# Designing an antibody Fv against ferredoxin

The target is ferredoxin from Actinomycetes: MEGEPGVPVAGGAAGEVLAVRVGLVPGVCEGHAQCYVVDPDLFPLDDDGYSGVGPDRPVPPGEEATAELGVSACPVRALQVLP

The starting Fv, numbered sequentially along its heavy chain (HC) and light chain (LC): VH: EVQLVESGGGLIQPGGSLRLSCVVSGFTISSRVMSWIRQAPGKGLEWVSVILRAGTTYYADSVKGRFTISRDSSQNTLYLQMNSLRAEDTAVYYCARGGWNILAWGQGTLVTVSS VL: DIQMTQSPSPLSASVGDRVTITCQASQDVYFLLNWYQQKPGKAPKLLIHDANKLQAGVPSRFSGSGSGTDFTFTISSLQPEDIATYYCQQKFDYPYTFGGGTKVEIK

Predicted structure:
Amino acid sequence: MEGEPGVPVAGGAAGEVLAVRVGLVPGVCEGHAQCYVVDPDLFPLDDDGYSGVGPDRPVPPGEEATAELGVSACPVRALQVLP
Amino acid sequence: EVQLVESGGGLIQPGGSLRLSCVVSGFTISSRVMSWIRQAPGKGLEWVSVILRAGTTYYADSVKGRFTISRDSSQNTLYLQMNSLRAEDTAVYYCARGGWNILAWGQGTLVTVSS
Amino acid sequence: DIQMTQSPSPLSASVGDRVTITCQASQDVYFLLNWYQQKPGKAPKLLIHDANKLQAGVPSRFSGSGSGTDFTFTISSLQPEDIATYYCQQKFDYPYTFGGGTKVEIK
């Protein structure tokens, strides 16, 4: 069952990988650096050590496993992988 | 322009109390992590206390239970209440913007604890 | 608490010398380490964050390296204005402890 009338099924295009996206869970940010240690470019922090990921951030192709590791490393689950 | 101005230092006897103040300008105090760092005369920097954006506080073991960090957003002022002072608390006390990366420091206020 | 040990202290060098200061943490702090400069009579200034990243406006003769427990701060060619005490600070866990400092003097 396709998700929407008249919309092609995304994700099936050979040779092009849809970007994984990450985002900050609203109201859950405590300045923990665990995801930052995994990949400081994917999971930037501001000068106070609070997440700079924002609500929705694309993950570069080829870094999907690193993004999932960084999300899982957060001890308070402040980050999530977005659909 | 960011400015941090400490006050309230002075000479006090062991067992006494002082409250340090730090008036900040150029930012709203509750929008930043704020710290107290001290330096005994001729000695190195020592981390003392931090207050996070949401108000959570942490303390060095050497001051825990005796010192209290707090802030008043309406006056844009950071405080350090120091009780049961000891000779080893003698230091210049710096108010600092930040904890993770300390980007601005005051000029410091001297606390001398001596009989 | 995480203990931070700096060496040497003090350090005497000539203008133009390469100066190296080391900092050792009592446990793994990854790259979560900052370097501060404190000139005589002044408050400290952040030079390097996250072991090796220069703050904006910091001269390129300053650099940092290392990770885990062993860190190095280098001045590639010492200048007269670099007379200061240099402190490392770990930021892995509270309290964010400082090293004991390294006073750099010109001979």

All structures and binding outcomes here are computed predictions, not measurements.

## 1. HC Arg32 to Lys and HC Arg53 to Leu

After these two swaps, does the Fv bind ferredoxin more or less avidly?

Prediction: Apparently neither; binding looks unchanged. In CDR-H2, HC Arg53 forms salt bridges with target Asp46 and Asp48. Leucine loses these but keeps the packing and backbone hydrogen bond with target Tyr50. In CDR-H1, position 32 only grazes target Asp48 with either side chain. The contacts do not explain why the lost salt bridges cost so little. The starting design remains the baseline, the best design so far.

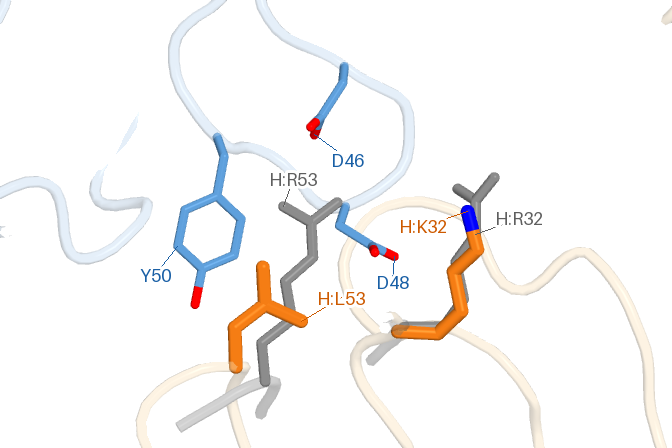
HC Arg53 to Leu and HC Arg32 to Lys near target Asp46, Asp48 and Tyr50, with old side chains gray, new ones orange and target residues blue. Only one of the repeated predictions is pictured each time, with dashes for its possible hydrogen bonds; the text counts only contacts that most of the models share.

## 2. HC Trp100 to Phe

Would the Fv bind better or worse with phenylalanine at this CDR-H3 position?

Prediction: Far better. HC Trp100 lies against target Ala33, Tyr36, Leu45, Asp47, Asp48 and Gly49, and phenylalanine keeps all of these except Tyr36. No contact is added, so the likely explanation is fit: a smaller, wholly nonpolar ring may settle more easily between the target's helix and loop. The swap joins the baseline.

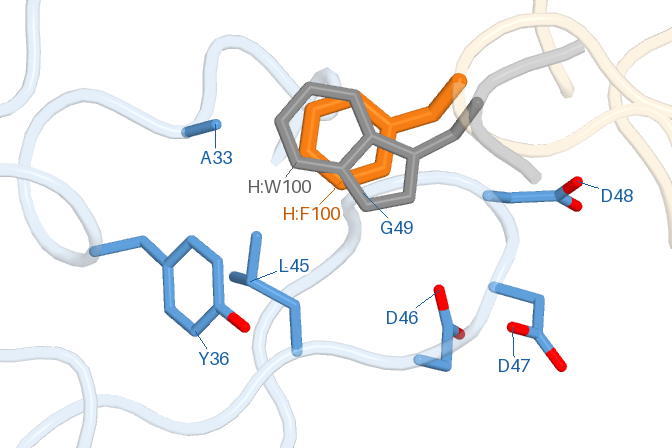
HC Trp100 to Phe among target Ala33, Tyr36 and Leu45 through Gly49.

## 3. HC Phe100 to Asn

Claim: this variant and the baseline bind ferredoxin about equally. True or false?

Prediction: False; the variant binds far worse. It yields no reliable bound structure, so its contacts are unknown. A small polar amide probably cannot replace the ring's broad contact with target Ala33, Leu45 and the adjoining loop. HC Phe100 stays.

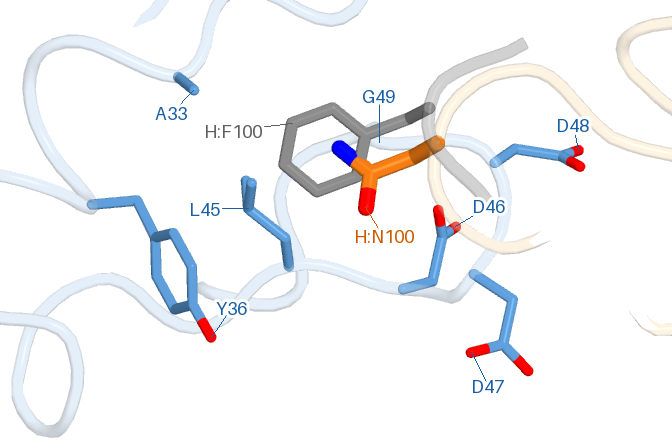
HC Phe100 to Asn, shown with target Ala33, Tyr36 and Leu45 through Gly49.

## 4. HC Asn101 to Leu

True or false: this CDR-H3 swap would boost affinity for ferredoxin.

Prediction: True, affinity goes up. HC Asn101 rests against target Asp47 and hydrogen-bonds to it through both backbone and side chain. Leucine gives up the side-chain bond but keeps the packing and the backbone-to-backbone bond. Elsewhere, LC Phe92 gains a backbone hydrogen bond with target Gln34. The amide's bond thus seems dispensable, perhaps because it competes with water. HC Leu101 is carried forward.

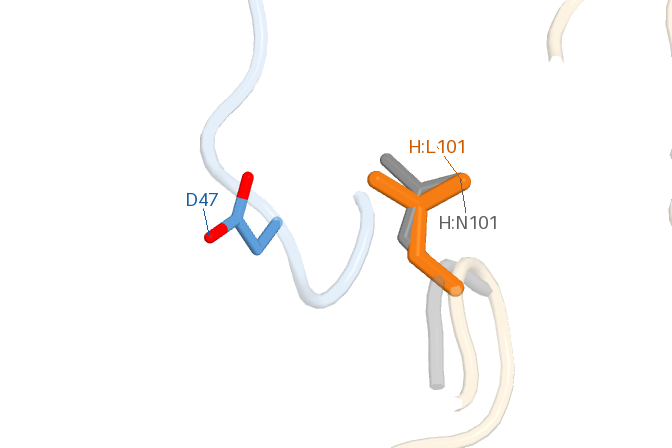
HC Asn101 to Leu beside target Asp47.

## 5. HC Arg53 to Gln

With glutamine here, does the Fv bind more or less avidly?

Prediction: Much less avidly, it seems. Glutamine keeps the contacts with target Tyr50, but a neutral hydrogen bond to target Asp48 replaces the salt bridges to Asp46 and Asp48. Losing charge beside an acidic loop plausibly hurts, yet leucine loses it too in variant 1 with little effect. That variant has a second swap and an earlier CDR-H3, so the cost may depend on context or on the replacement. The baseline keeps arginine.

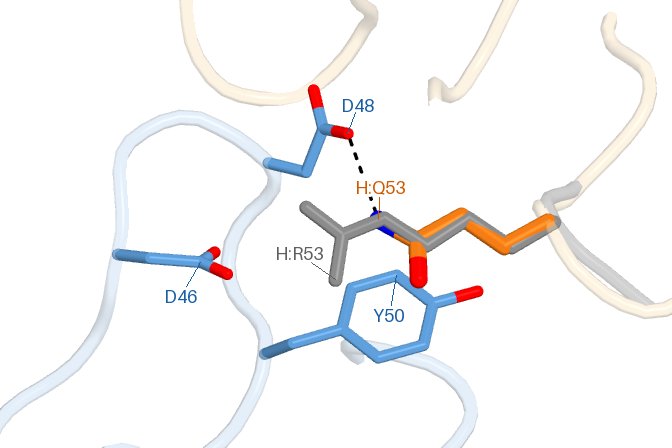
HC Arg53 to Gln with target Asp46, Asp48 and Tyr50.

## 6. HC Gly99 to Asp

Would binding be better or worse after this swap in CDR-H3?

Prediction: Far worse, apparently. HC Gly99 just brushes target Asp48, and the aspartate variant cannot be placed on the target with confidence. A carboxylate here might repel Asp48, or the loop may need glycine's small size and backbone freedom. Glycine is retained.

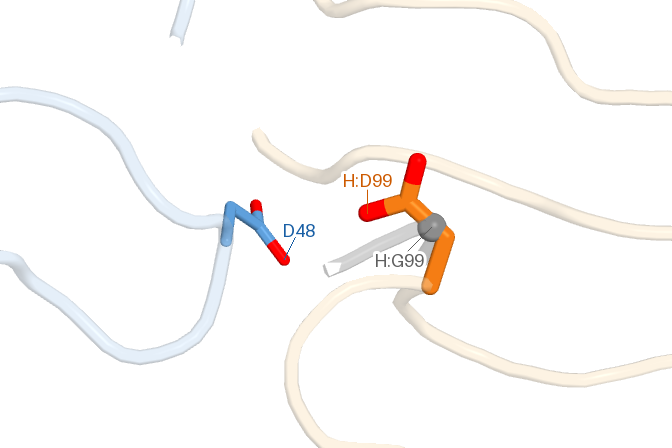
HC Gly99 to Asp near target Asp48.

## 7. HC Tyr58 to Asp

Claim: this CDR-H2 variant binds about as well as the baseline. True or false?

Prediction: True, about equally. HC Tyr58 makes only glancing contact with target Glu30 and His32, and aspartate makes no lasting contact. A position at the rim presumably has little to lose. The baseline is unchanged.

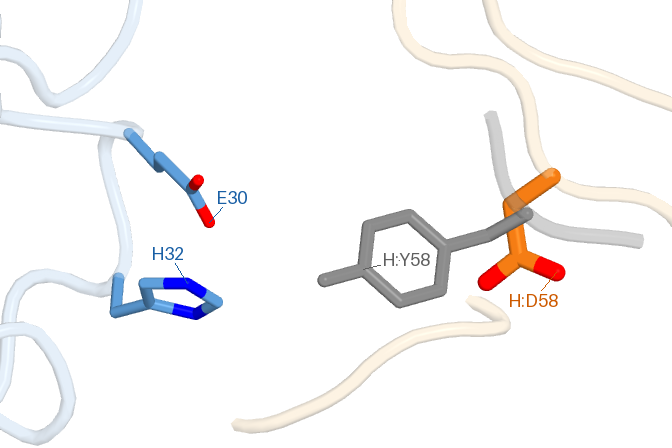
HC Tyr58 to Asp with target Glu30 and His32.

## 8. LC Phe31 to Leu

True or false: leucine at this CDR-L1 position would raise affinity.

Prediction: False; affinity goes down. LC Phe31 covers a hydrophobic patch formed by target Tyr36, Val37 and Pro40. Leucine fails to hold contact with the target, and the bond between LC Phe92 and target Gln34 disappears. Hydrophobicity alone appears insufficient without the ring's reach and flat face. Phenylalanine stays.

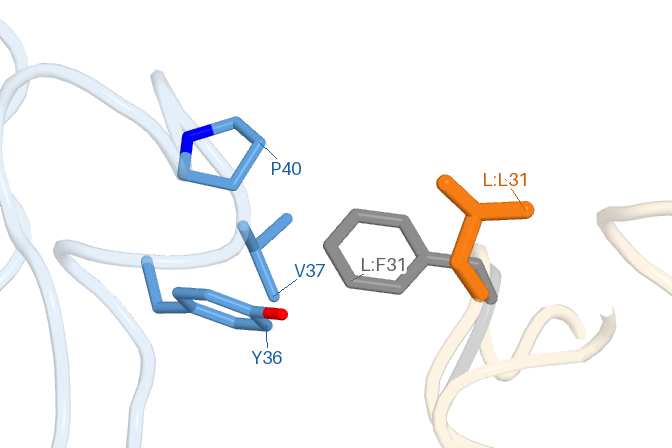
LC Phe31 to Leu with target Tyr36, Val37 and Pro40.

## 9. LC Asp50 to Asn

After this CDR-L2 swap, does the Fv bind more or less avidly?

Prediction: Less avidly, it seems. LC Asp50 hydrogen-bonds to target Tyr36 and packs against it, whereas asparagine keeps only the bond. A carboxylate generally accepts a stronger hydrogen bond from a tyrosine hydroxyl than an amide does, which may add to the cost of looser packing. The swap is dropped.

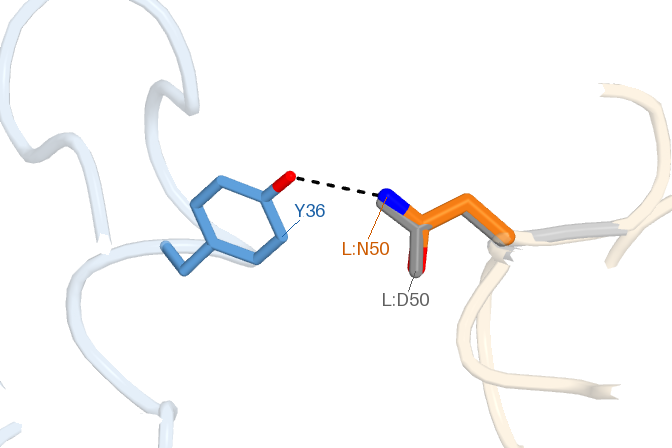
LC Asp50 to Asn beside target Tyr36.

## 10. HC Arg53 to Pro and HC Leu101 to Ile

Would the Fv bind better or worse with both swaps?

Prediction: Far worse. No dependable complex emerges. Proline cannot reproduce arginine's salt bridges to target Asp46 and Asp48, and it restricts the backbone. Isoleucine branches close to the main chain and might disturb the backbone bond with target Asp47. Either swap or both could be responsible, and neither is kept.

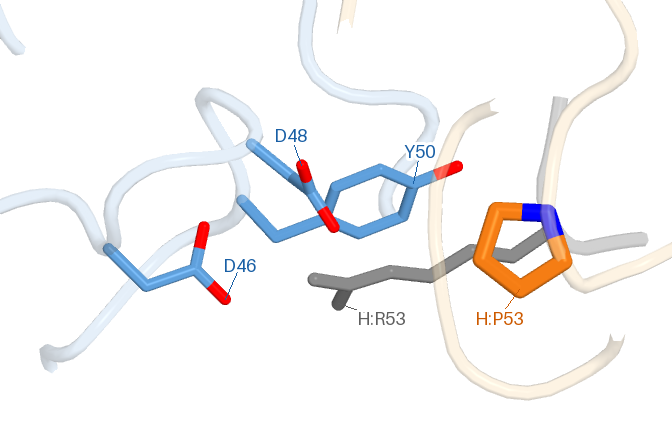
HC Arg53 to Pro with target Asp46, Asp48 and Tyr50.

## 11. HC Leu101 to Arg

Claim: the arginine variant and the baseline bind about equally. True or false?

Prediction: False; the variant binds far worse. Arginine retains leucine's backbone bond and packing with target Asp47 and even adds a salt bridge to it, while LC Phe92 loses its bond with target Gln34. These changes hardly explain so large a drop. Possibly a long, charged side chain costs more to accommodate here than its salt bridge repays. Leucine remains.

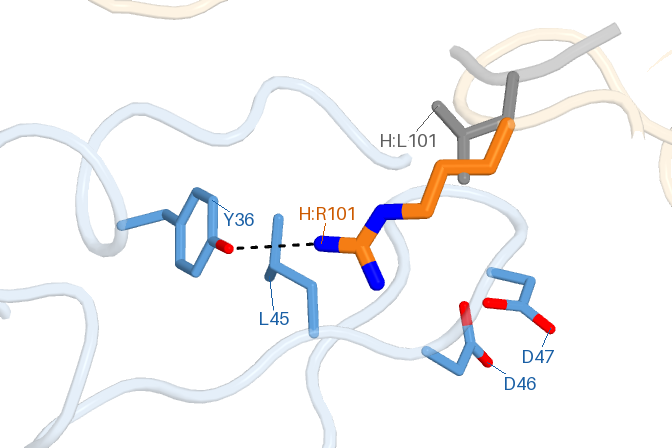
HC Leu101 to Arg with target Tyr36, Leu45, Asp46 and Asp47.

## 12. LC Asp50 to Ile

True or false: isoleucine here would boost affinity.

Prediction: False; affinity falls sharply. Isoleucine still leans on target Tyr36 but cannot hydrogen-bond to it, and a new bond from HC Tyr58 to target Glu30 does not compensate. Asparagine, which keeps the Tyr36 bond, suffers less, suggesting that the bond matters more than the packing. Aspartate provides both and stays.

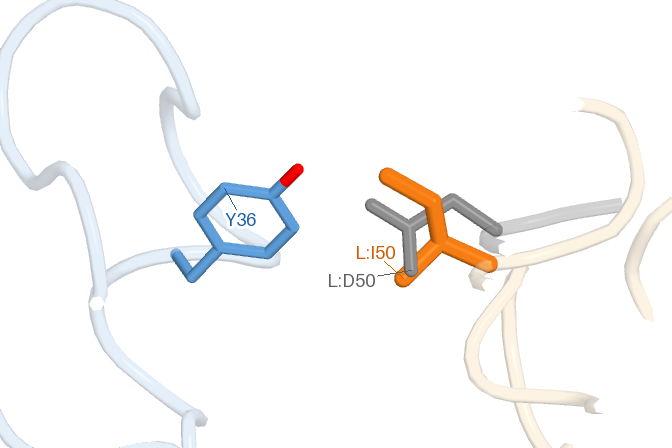
LC Asp50 to Ile beside target Tyr36.

## 13. LC Tyr96 to Leu

Does this CDR-L3 variant bind more or less avidly than the baseline?

Prediction: Less avidly, it seems. LC Tyr96 only skims target Gly31, and leucine has no stable contact. The clearer losses are elsewhere: the baseline's salt bridge from HC Arg32 to target Asp48, and the bond between LC Phe92 and target Gln34. The tyrosine may therefore help position other binding residues. It is retained.

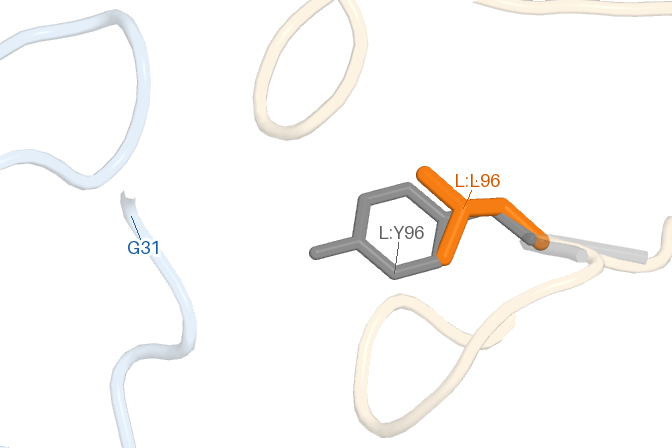
LC Tyr96 to Leu near target Gly31.

## 14. HC Arg32 to Met and LC Leu32 to Gly

Would binding be better or worse after these swaps in CDR-H1 and CDR-L1?

Prediction: Far worse, apparently. Methionine trades the salt bridge with target Asp48 for packing against target Tyr50. Glycine gives up leucine's packing against target Tyr36 and Val37, leaving faint contact with Val37.

The Fv also shifts on the target. HC Val33 moves its backbone bond from target Asp48 to Tyr50, HC Arg53 leaves target Asp46 and bonds to the backbone of target Cys29, and HC Tyr58 meets target His32. The new arrangement seems a poorer fit, though neither swap can be singled out. The baseline stands.

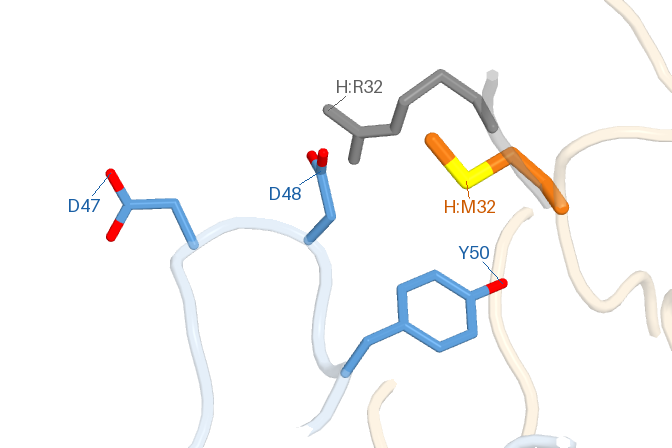
HC Arg32 to Met with target Asp47, Asp48 and Tyr50.

## 15. HC Ala54 to Gly and LC Phe92 to Gln

Claim: this variant and the baseline bind about equally. True or false?

Prediction: False; the variant binds better. In CDR-H2, alanine has no consistent target contact, while glycine lightly touches target Tyr50. In CDR-L3, glutamine replaces phenylalanine's packing and backbone bond at target Gln34 with a side-chain hydrogen bond. An amide may suit this polar partner, and glycine may let its loop approach more closely, but their effects cannot be separated. Both swaps are kept.

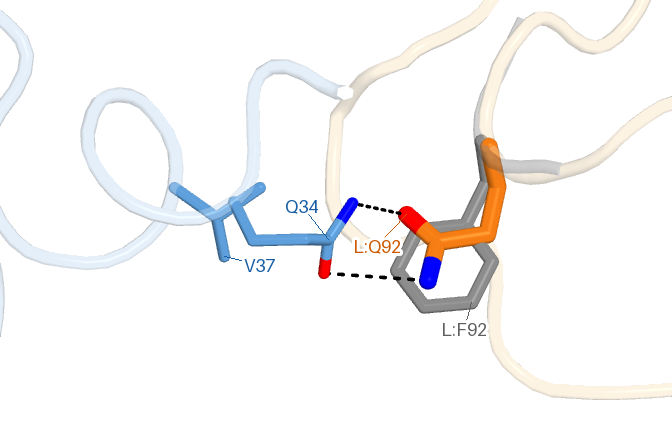
LC Phe92 to Gln with target Gln34 and Val37.

## What this ferredoxin wants from a binder

The best design combines HC Ala54 to Gly, HC Trp100 to Phe, HC Asn101 to Leu and LC Phe92 to Gln. It is predicted to bind far better than the start, with a confidently modelled interface.

Its sequence: VH: EVQLVESGGGLIQPGGSLRLSCVVSGFTISSRVMSWIRQAPGKGLEWVSVILRGGTTYYADSVKGRFTISRDSSQNTLYLQMNSLRAEDTAVYYCARGGFLILAWGQGTLVTVSS VL: DIQMTQSPSPLSASVGDRVTITCQASQDVYFLLNWYQQKPGKAPKLLIHDANKLQAGVPSRFSGSGSGTDFTFTISSLQPEDIATYYCQQKQDYPYTFGGGTKVEIK

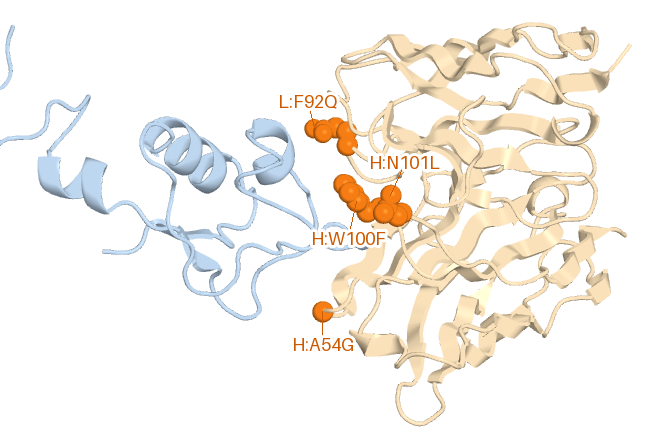
The whole final complex, with the target pale blue, the Fv pale orange and side chains that differ from the start as orange spheres.

Along the target's acidic loop, the predictions favor phenylalanine at HC 100, which also reaches target Tyr36 in the final complex, over larger tryptophan or polar asparagine. They favor leucine at HC 101, bonded through its backbone to target Asp47, which HC Leu103 also contacts. HC Arg53 pairs with target Asp46 and Asp48 and is the safest choice, although leucine is tolerated in one setting. HC Val33 adds a backbone bond with target Asp48, and farther out HC Thr56 bonds to target Glu30.

Along the target's helix, they favor hydrophobic cover of Tyr36 and Val37 from LC Tyr30, Phe31 and Leu32, with a ring at position 31. They also favor a carboxylate at LC 50 for target Tyr36 and, together with HC Gly54, glutamine at LC 92 for target Gln34.

The predictions argue against aspartate at HC 99, glutamine at HC 53 and leucine in place of LC Tyr96. They also disfavor arginine at HC 101: even on an acidic surface, an extra salt bridge need not improve computed binding.